# Side-chain replacements in a minibinder for a DNA specificity domain

A loop methionine, cradled by the binder's aromatic and aliphatic side chains, is the most distinctive residue of this site. The target is the DNA specificity domain of a restriction modification system from Limosilactobacillus reuteri. Nothing here has been assayed: structures and effects on binding are all model predictions.

Target sequence: MIYKYLGDIAEIKGGKRMPKGTRLQQEKNQHPYLRITDYDGKSFDRNSIRYVPDEVFEKISNYTVTEGDIFLSIVGTIGIATTIDKEYDNANLTENAVKIIPDESVNSKYILYFLQSMLGQRQMNELSVGSTQKKLPIKNIKKIKILLPNLEIQNKVVSNLQILDKKIALNNQINDNLDALLTNIFKKYMINDGFEKSNLTQIANYKNGLAMQKYRPNSNEESLPVLKIKELNQGNTDDSSDRCSANLDNSVIVNTGDIIFSWSGTLLVKNWTGDKAGLNQHLFKVTSNKYPAWFIYEWTKYHLLRFQAIAAGKATTMGHIKRSDLKSSLVYIPSQLFLAKMDSQLAPIYSQRLNLIKENQQLSKLKQTLLKKYF

Starting minibinder, 71 residues: MSKLEQLMKDVFGDKWEESLPSVKFLADEYNVTLDEGVLLYALWKENGGYLNIKDVNEAKEEAREYYKEKQ

The two are predicted to dock like this:
Amino acid sequence: MIYKYLGDIAEIKGGKRMPKGTRLQQEKNQHPYLRITDYDGKSFDRNSIRYVPDEVFEKISNYTVTEGDIFLSIVGTIGIATTIDKEYDNANLTENAVKIIPDESVNSKYILYFLQSMLGQRQMNELSVGSTQKKLPIKNIKKIKILLPNLEIQNKVVSNLQILDKKIALNNQINDNLDALLTNIFKKYMINDGFEKSNLTQIANYKNGLAMQKYRPNSNEESLPVLKIKELNQGNTDDSSDRCSANLDNSVIVNTGDIIFSWSGTLLVKNWTGDKAGLNQHLFKVTSNKYPAWFIYEWTKYHLLRFQAIAAGKATTMGHIKRSDLKSSLVYIPSQLFLAKMDSQLAPIYSQRLNLIKENQQLSKLKQTLLKKYF
Amino acid sequence: MSKLEQLMKDVFGDKWEESLPSVKFLADEYNVTLDEGVLLYALWKENGGYLNIKDVNEAKEEAREYYKEKQ
């Protein structure tokens, strides 16, 4: 195995900004333009893609990507790496990114996984220049060092990592379908005016997190990442997440699968998909001693659109709901016998979702272990 | 007027001070700078009271472009 400079095993070419006095258009044509802002962490979002007008394209027609090229952001959020899908073959590339075209003897996905690895990310950070507006110049991208085994080994590394990514993606699709199924059955049978009328506060405890800036960890002791609205939205904590003391009451510590409700800013109701975390003050942990988890989950979700409308009514401040909004939120409570019948149908669906969330955590941990082993 | 205050005035107009608590809230919740928080709040309003993670990248880019134009 031998270390190679990336510039010795790949071509690295910049994109091009729109010509002066021209703008991207929203109306679809044959000339999509790829921006960093169009990438959502998984793919380029079809709904946000903009297009180069036909009369402008000739001026920047040489700054296109091909299917299989590696997209790498070099300004703003540096180090976003993905491959160009068939859909965006011949798309124009922003000046804020480069394309990386590995030699034919190099597996392009091997390079992609390296760039996504901790070592790849660390090198890109170290090779970035500037203080206020950091940039990663092409001359420095060429200096990235990679351990490059023969092609057979590269292909095996890629195969092992791709299997994990494909399984994670499949599990996410299954969970979206199971969530929709759960909600559809819930709405069909649980929205019944003949049942006892109650409210959200009577079926669940909505426990607020803490102002975690007041609970920083002591030096070198165990700490937890903080779960804020950002982490809930992205579904995980990361190195940018704040830290809090691990020595907090269990009521404000969140484990995988817990029901979390963001009640201010961007309102969300989700099962937590990340690792153990400290719950920040703008989120509720939703629990019940009396009712099944699917029941309190679905009733909280049932009111989410109404909560979002309440929150959106604020013109000058961040929208939020109040505890009185929970108390005014109508629910229906069936007989114990009917609830037990519905639990036998819905609990397995809900539990399978949690099992796949936990499986994805294990797959993600295995992927990180393999990235450390291979790079 | 600070660079942040000028940005806020350019984005929100003469009543920009009313937006400052929301800008600070988003900057803290999304671990971005206050300048990026200004653009993130503008996006939140455009989206009708919602943000996706990709909006963070857009807010960072818009803040960067704003200070490029001021040079």
């Amino acid at each position: 195995m031998i270390y190679k400079y990336l510039g010795d095993i790949a071509e690295i070419k910049g994109g091009k900004r729109m010509p002066k006095g021209t703008r991207l258009q929203q109306e679809k044509n044959q000339h999509p333009y790829l921006r960093i802002t169009d990438y959502d962490g998984k793919s380029f979002d079809r709904n946000s893609i903009r297009y180069v007008p036909d009369e402008v394209f000739e001026k920047i027609s040489n700054y296109t990507v091909t299917e299989g090229d590696i997209f790498l952001s070099i300004v703003g959020t540096i180090g976003i790496a993905t491959t160009i899908d068939k859909e965006y073959d011949n798309a124009n590339l922003t000046e804020n990114a480069v394309k990386i075209i590995p030699d034919e003897s190099v597996n392009s996905k091997y390079i992609l996984y390296f760039l996504q690895s901790m070592l790849g990310q660390r090198q890109m950070n170290e090779l970035s220049v500037g203080s206020t507006q950091k940039k990663l110049p092409i001359k420095n991208i060429k200096k990235i060092k990679i351990l490059l085994p023969n092609l057979e080994i590269q292909n095996k590394v890629v195969s092992n990592l791709q299997i994990l990514d494909k399984k994670i993606a499949l599990n996410n699709q299954i969970n979206d379908n199971l969530d929709a199924l759960l909600t559809n059955i819930f709405k069909k049978y649980m929205i019944n005016d003949g049942f006892e009328k109650s409210n959200l506060t009577q079926i669940a405890n909505y426990k607020n997190g803490l102002a975690m800036q007041k609970y920083r960890p002591n030096s070198n002791e165990e700490s937890l990442p903080v779960l804020k609205i950002k982490e809930l939205n992205q579904g995980n904590t990361d190195d940018s997440s704040d830290r809090c003391s691990a020595n907090l009451d269990n009521s404000v510590i969140v484990n995988t699968g817990d029901i979390i409700f963001s009640w201010s800013g961007t309102l969300l109701v989700k099962n937590w998909t990340g690792d153990k975390a400290g719950l920040n003050q703008h989120l509720f942990k939703v629990t019940s001693n009396k009712y099944p988890a699917w029941f309190i989950y679905e009733w909280t979700k049932y009111h989410l659109l109404r909560f979002q409308a309440i929150a959106a009514g604020k013109a000058t401040t961040m929208g939020h709901i109040k505890r009185s909004d929970l108390k005014s939120s109508l629910v229906y409570i069936p007989s114990q016998l009917f609830l037990a019948k519905m639990d036998s149908q819905l609990a397995p669906i809900y539990s399978q979702r949690l099992n796949l969330i936990k499986e994805n955590q294990q797959l993600s941990k295995l992927k990180q272990t393999l990235l450390k082993k291979y790079f | 007027m600070s660079k942040l205050e000028q940005l806020m005035k350019d984005v929100f107009g003469d009543k920009w001070e009313e937006s400052l608590p929301s800008v600070k809230f988003l900057a803290d919740e999304y671990n971005v700078t206050l300048d990026e928080g200004v653009l993130l709040y503008a996006l939140w309003k455009e989206n009708g009271g919602y943000l996706n993670i990709k909006d963070v990248n857009e807010a960072k880019e818009e803040a960067r472009e704003y200070y490029k134009e001021k040079q």

The binder's second and third helices surround that methionine, Met318, while its fourth runs past target Thr37, Thr77 and Asn96. Each variant is built on and compared with the incumbent, the best design so far.

## K60R

K60R ranks about level with the start, which remains the incumbent. Lysine and arginine at this fourth-helix position both only graze target Thr77. Elsewhere, binder Lys54 gains contacts while binder Arg64 loses some.

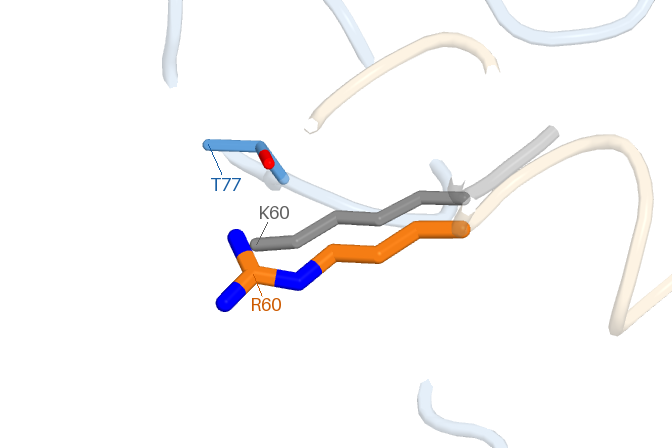
K60R beside target Thr77, with the old side chain gray, the new one orange and target residues blue. Throughout, dashed lines are the polar contacts of just the one model drawn; the description keeps to bonds found in a majority of the models.

## R64F

R64F ranks worse and is dropped. The fourth-helix arginine lies against target Val75 and Gln133 and hydrogen-bonds to Asn96. Phenylalanine cannot make that bond, but the variant has no reliable placement, so the cause is uncertain.

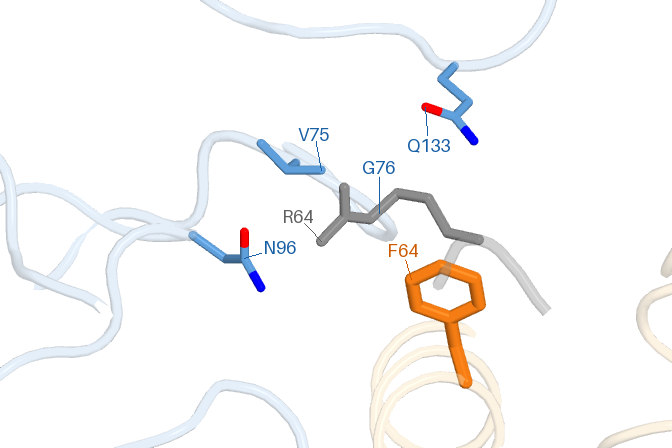
R64F laid onto the earlier pose, with target Val75, Gly76, Asn96 and Gln133.

## N31D and K54E

Together, N31D and K54E are strongly disfavored by the calculation. In the incumbent, the binder's loop residue Asn31 hydrogen-bonds to target Lys228 and the Ser240 backbone, and its fourth-helix Lys54 forms a salt bridge with target Asp45. No dependable pose emerges. Glutamate may be repelled by target Asp40 and Asp45, though neither replacement is isolated.

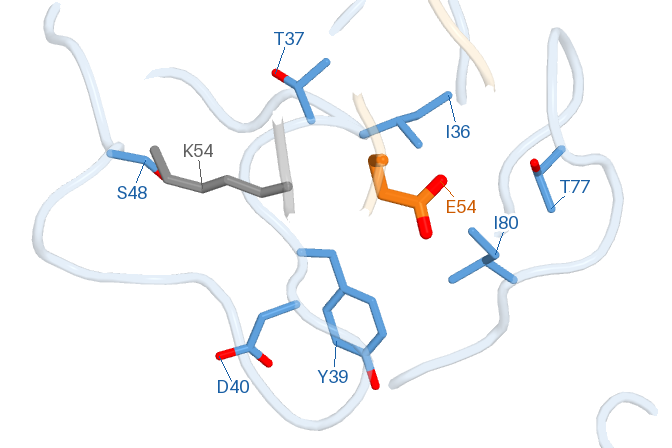
K54E with target Ile36, Thr37, Tyr39, Asp40, Ser48, Thr77 and Ile80.

## Y30W

Y30W outperforms the start in silico and becomes the incumbent. The second-helix tyrosine rests on target Lys230, whereas tryptophan also reaches Ile229 and Asn233. Binder Trp44 gains a hydrogen bond to the target's Gly265 backbone. The larger ring's coverage plausibly outweighs the bonds to target backbone that binder Glu29 and Asn31 give up.

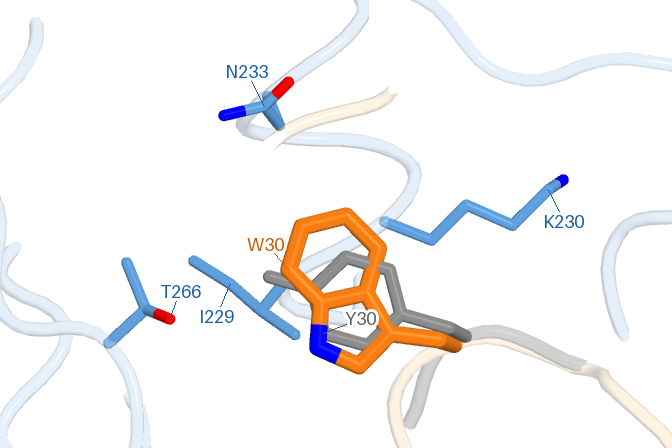
Y30W with target Ile229, Lys230, Asn233 and Thr266.

## N31D and E58D

The variant with N31D and E58D underperforms in silico and is set aside. Binder Asp31 trades a hydrogen bond for salt bridges with target Lys228 and Lys230, but also sits near the acidic Glu231 and Asp242. On the fourth helix, Asp58 keeps contact with target Thr37 and adds a hydrogen bond. Repulsion may cancel these gains, although either replacement could be responsible.

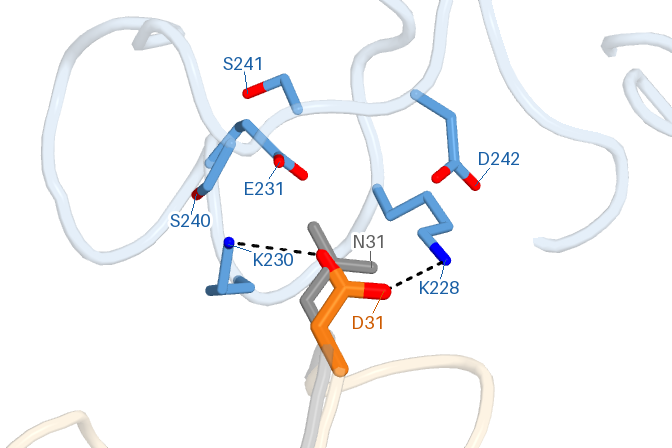
N31D with target Lys228, Lys230, Glu231, Ser240, Ser241 and Asp242.

## E29Q and R64Y

Combining E29Q with R64Y is favored by the calculation, and both carry forward. On the second helix, Glu29 hydrogen-bonds to target Asn280 and His282. Glutamine keeps the Asn280 bond, rests against His282 and bonds to the Ile229 backbone, while its own backbone pairs with that of target Lys230. An amide can donate hydrogen bonds as well as accept them, which may suit this niche. Binder Tyr64 retains arginine's contacts with target Val75 and Gln133. This comparison alone cannot divide the credit.

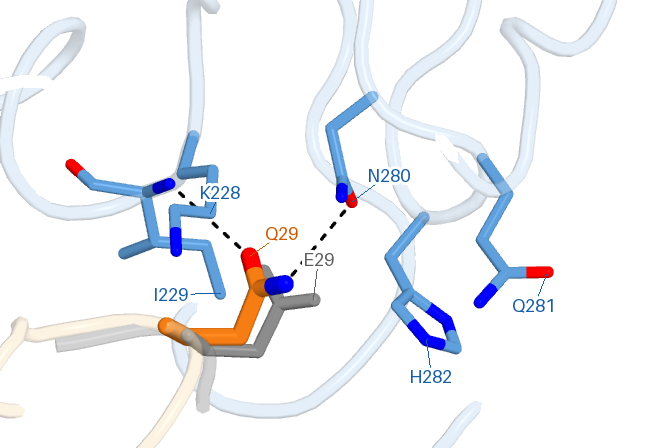
E29Q with target Lys228, Ile229, Asn280, Gln281 and His282.

## K54T and N57T

With K54T and N57T, the design ranks far worse. On the incumbent's fourth helix, Lys54 pairs with target Asp45 and Asn57 hydrogen-bonds to target Thr77. Short, branched threonines may reach neither partner and are poor helix formers, but the variant yields no trustworthy pose to check this against.

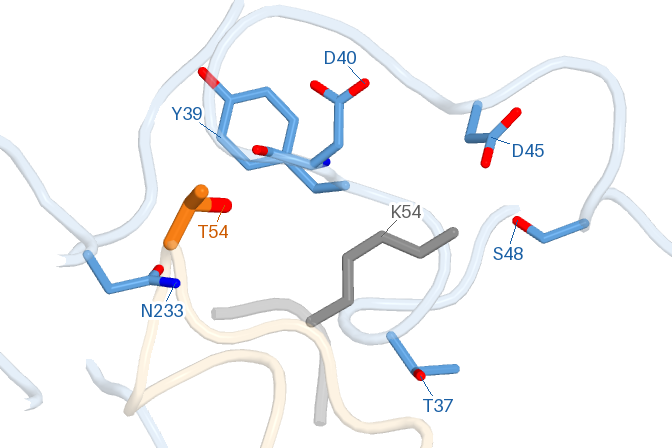
K54T laid onto the earlier pose, with target Thr37, Tyr39, Asp40, Asp45, Ser48 and Asn233.

## K45G

K45G is predicted to be very harmful. Binder Lys45 has no steady contact with the target, so contacts explain neither the drop nor the variant's uncertain placement. Glycine's flexibility might destabilize the third helix, which presents Tyr41 and Trp44 to target Met318.

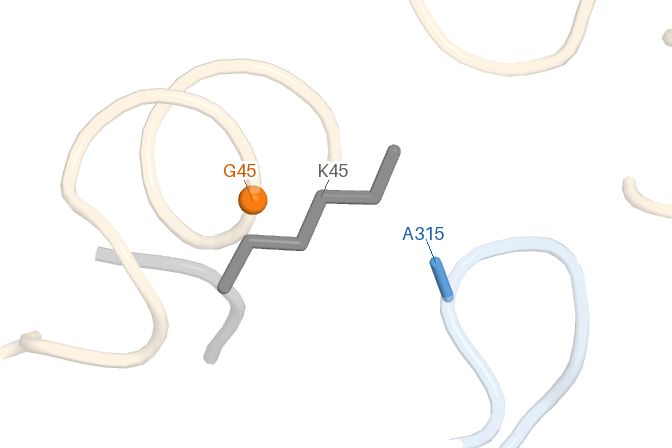
K45G laid onto the earlier pose, with target Ala315.

## E65W

E65W underperforms by a wide margin in silico. Although near the target's acidic Glu95, this fourth-helix glutamate forms a salt bridge with target Arg17 and a hydrogen bond with Asn96. Tryptophan merely leans on Arg17, apparently a poor exchange for those polar interactions.

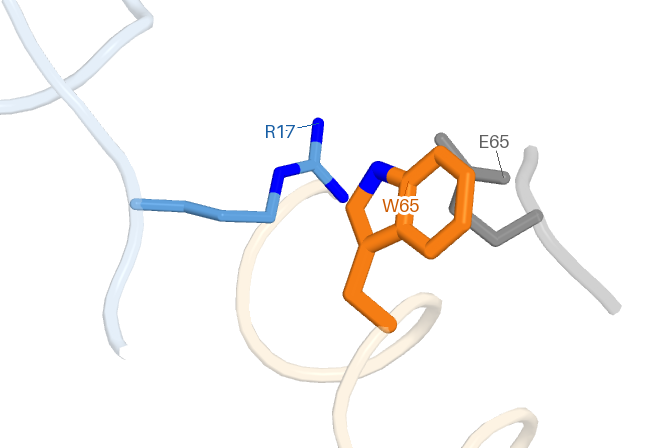
E65W beside target Arg17, with the old binder laid onto the new pose.

## Q29E

The reversion Q29E ranks far worse, so glutamine stays. Its bonds to target Ile229, Lys230 and Asn280 give way to a complex that cannot be modelled with confidence. Because binder Tyr64 is still present, this isolates a preference for the neutral amide in this background and suggests that glutamine drives the earlier paired gain.

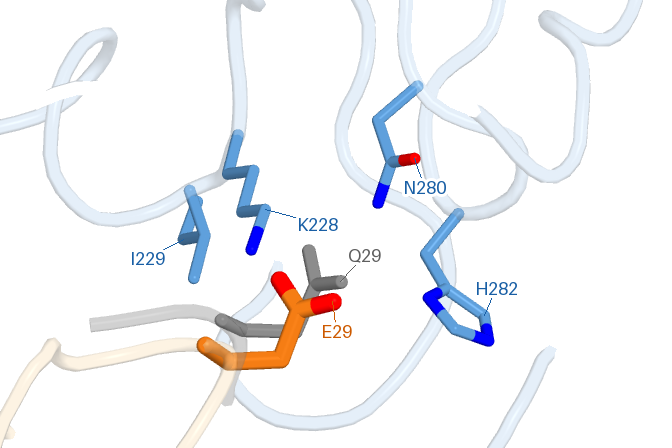
Q29E with target Lys228, Ile229, Asn280 and His282.

## L26E and N31I

The calculation heavily disfavors L26E with N31I. In the incumbent, second-helix Leu26 touches target Met318 and loop residue Asn31 touches target Lys230; the variant has no reliable pose. A charge beside the methionine could be costly, as could isoleucine in polar surroundings, and the effects cannot be separated.

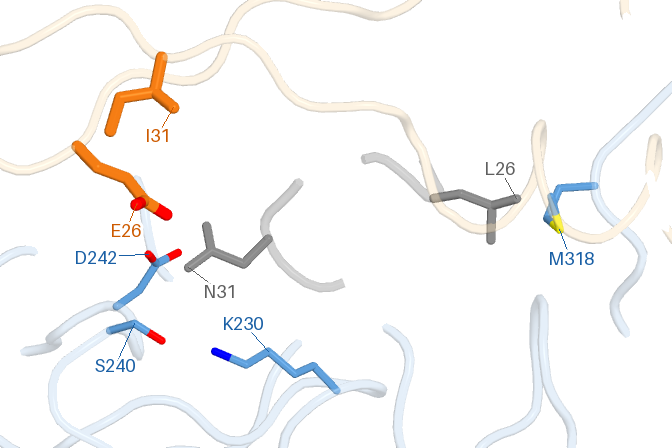
N31I and L26E laid onto the earlier pose, with target Lys230, Ser240, Asp242 and Met318.

## L51R and E65Q

Pairing L51R with E65Q ranks far worse. The binder's loop position 51 keeps its backbone hydrogen bond to target Thr266, but Gln65 only brushes target Arg17, losing the salt bridge and the bond to Asn96. The pose shifts, adding some contacts while parting binder Trp44 from target Gly265 and Gly319. As with E65W, losing the carboxylate may matter, though the new arginine could contribute.

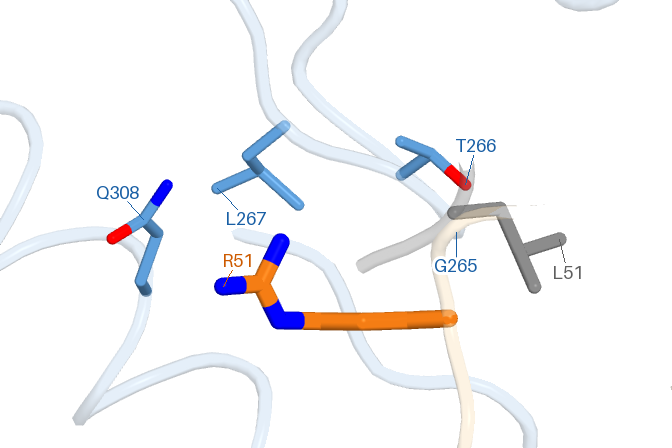
L51R with target Gly265, Thr266, Leu267 and Gln308.

## Q29Y and K60F

Q29Y plus K60F is predicted to be severely harmful. The rings replace binder Gln29, with its hydrogen-bond network, and Lys60, which now lies along target Gly76 and Thr77. Tyrosine may be too bulky for glutamine's niche, but with two replacements and no credible pose, that remains conjecture.

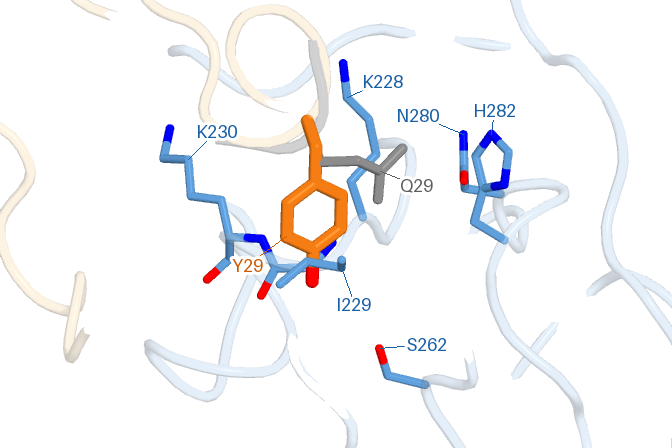
Q29Y laid onto the earlier pose, with target Lys228, Ile229, Lys230, Ser262, Asn280 and His282.

## E61M

E61M is predicted to be harmless but no improvement, and the incumbent stands. The fourth-helix glutamate hydrogen-bonds to target Asn96, while methionine nestles against target Thr37, Val75 and Asn96. Broader packing seems to offset the lost bond.

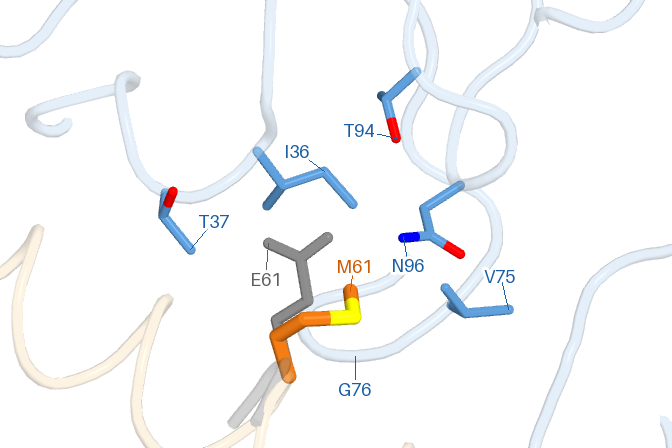
E61M with target Ile36, Thr37, Val75, Gly76, Thr94 and Asn96.

## D28F

The calculation disfavors D28F, which is not kept. This second-helix position retains its backbone hydrogen bond to target Lys228, but ring contact replaces the salt bridge to that lysine. The charge pair appears worth having despite the nearby target Asp242.

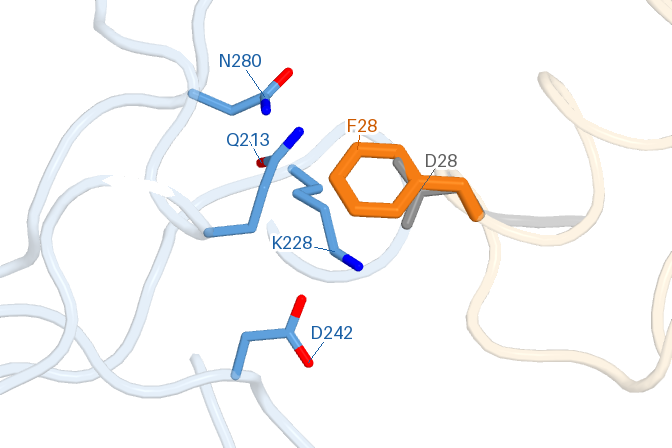
D28F with target Gln213, Lys228, Asp242 and Asn280.

## W44Y and K60R

W44Y with K60R ranks better, and both are retained. Binder Tyr44 stays against target Met318 and hydrogen-bonds to the Gly319 backbone, where tryptophan bonds to that of Gly265. Binder Arg60 keeps lysine's contacts and adds a hydrogen bond to target Thr77. K60R alone makes little difference in the starting design, but lacks that bond there, so neither replacement can take sole credit.

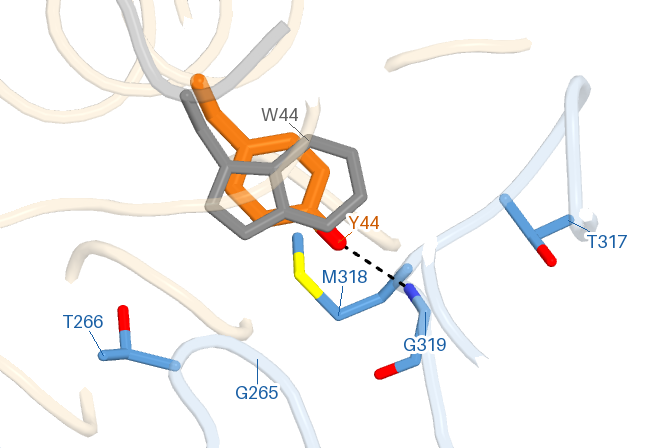
W44Y with target Gly265, Thr266, Thr317, Met318 and Gly319.

## What this target wants from a binder

The best design overall carries E29Q, Y30W, W44Y, K60R and R64Y. It ranks far better than the start, with a confidently predicted interface.

Final sequence: MSKLEQLMKDVFGDKWEESLPSVKFLADQWNVTLDEGVLLYALYKENGGYLNIKDVNEAREEAYEYYKEKQ

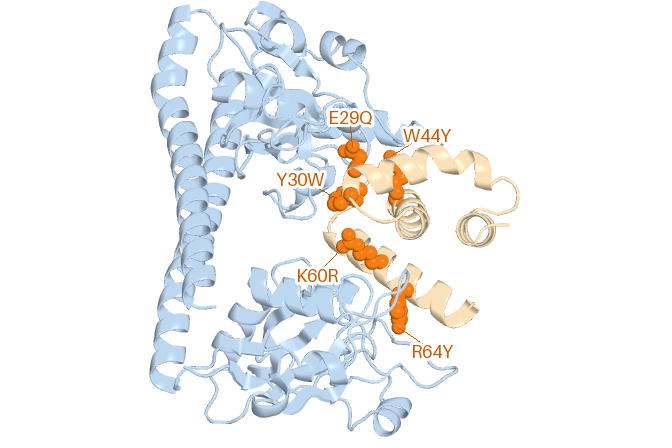
The final complex, with the target pale blue, the binder pale orange and side chains that differ from the start as orange spheres.

The predictions favor a hydrophobic cradle for target Met318, built from binder Phe25, Leu26, Tyr41 and an aromatic hydrogen-bond donor at 44. Along target Lys228 to Asn233, they favor an acid at binder position 28, a neutral amide at 29 and a large ring at 30.

On the fourth helix, the favored pattern places Lys54 by target Asp45, Asn57 and Arg60 by target Thr77, and Glu65 by target Asn96, although the evidence for 54, 57 and 60 comes from paired replacements. Position 61 tolerates glutamate or methionine, and 64 accepts tyrosine when Gln29 is present.

Individually, the calculation disfavors phenylalanine at 28 or 64, glutamate at 29, glycine at 45 and tryptophan at 65. Paired variants also argue, less firmly, against an acid at 26, a ring at 29, or replacing binder Asn31 or Lys54.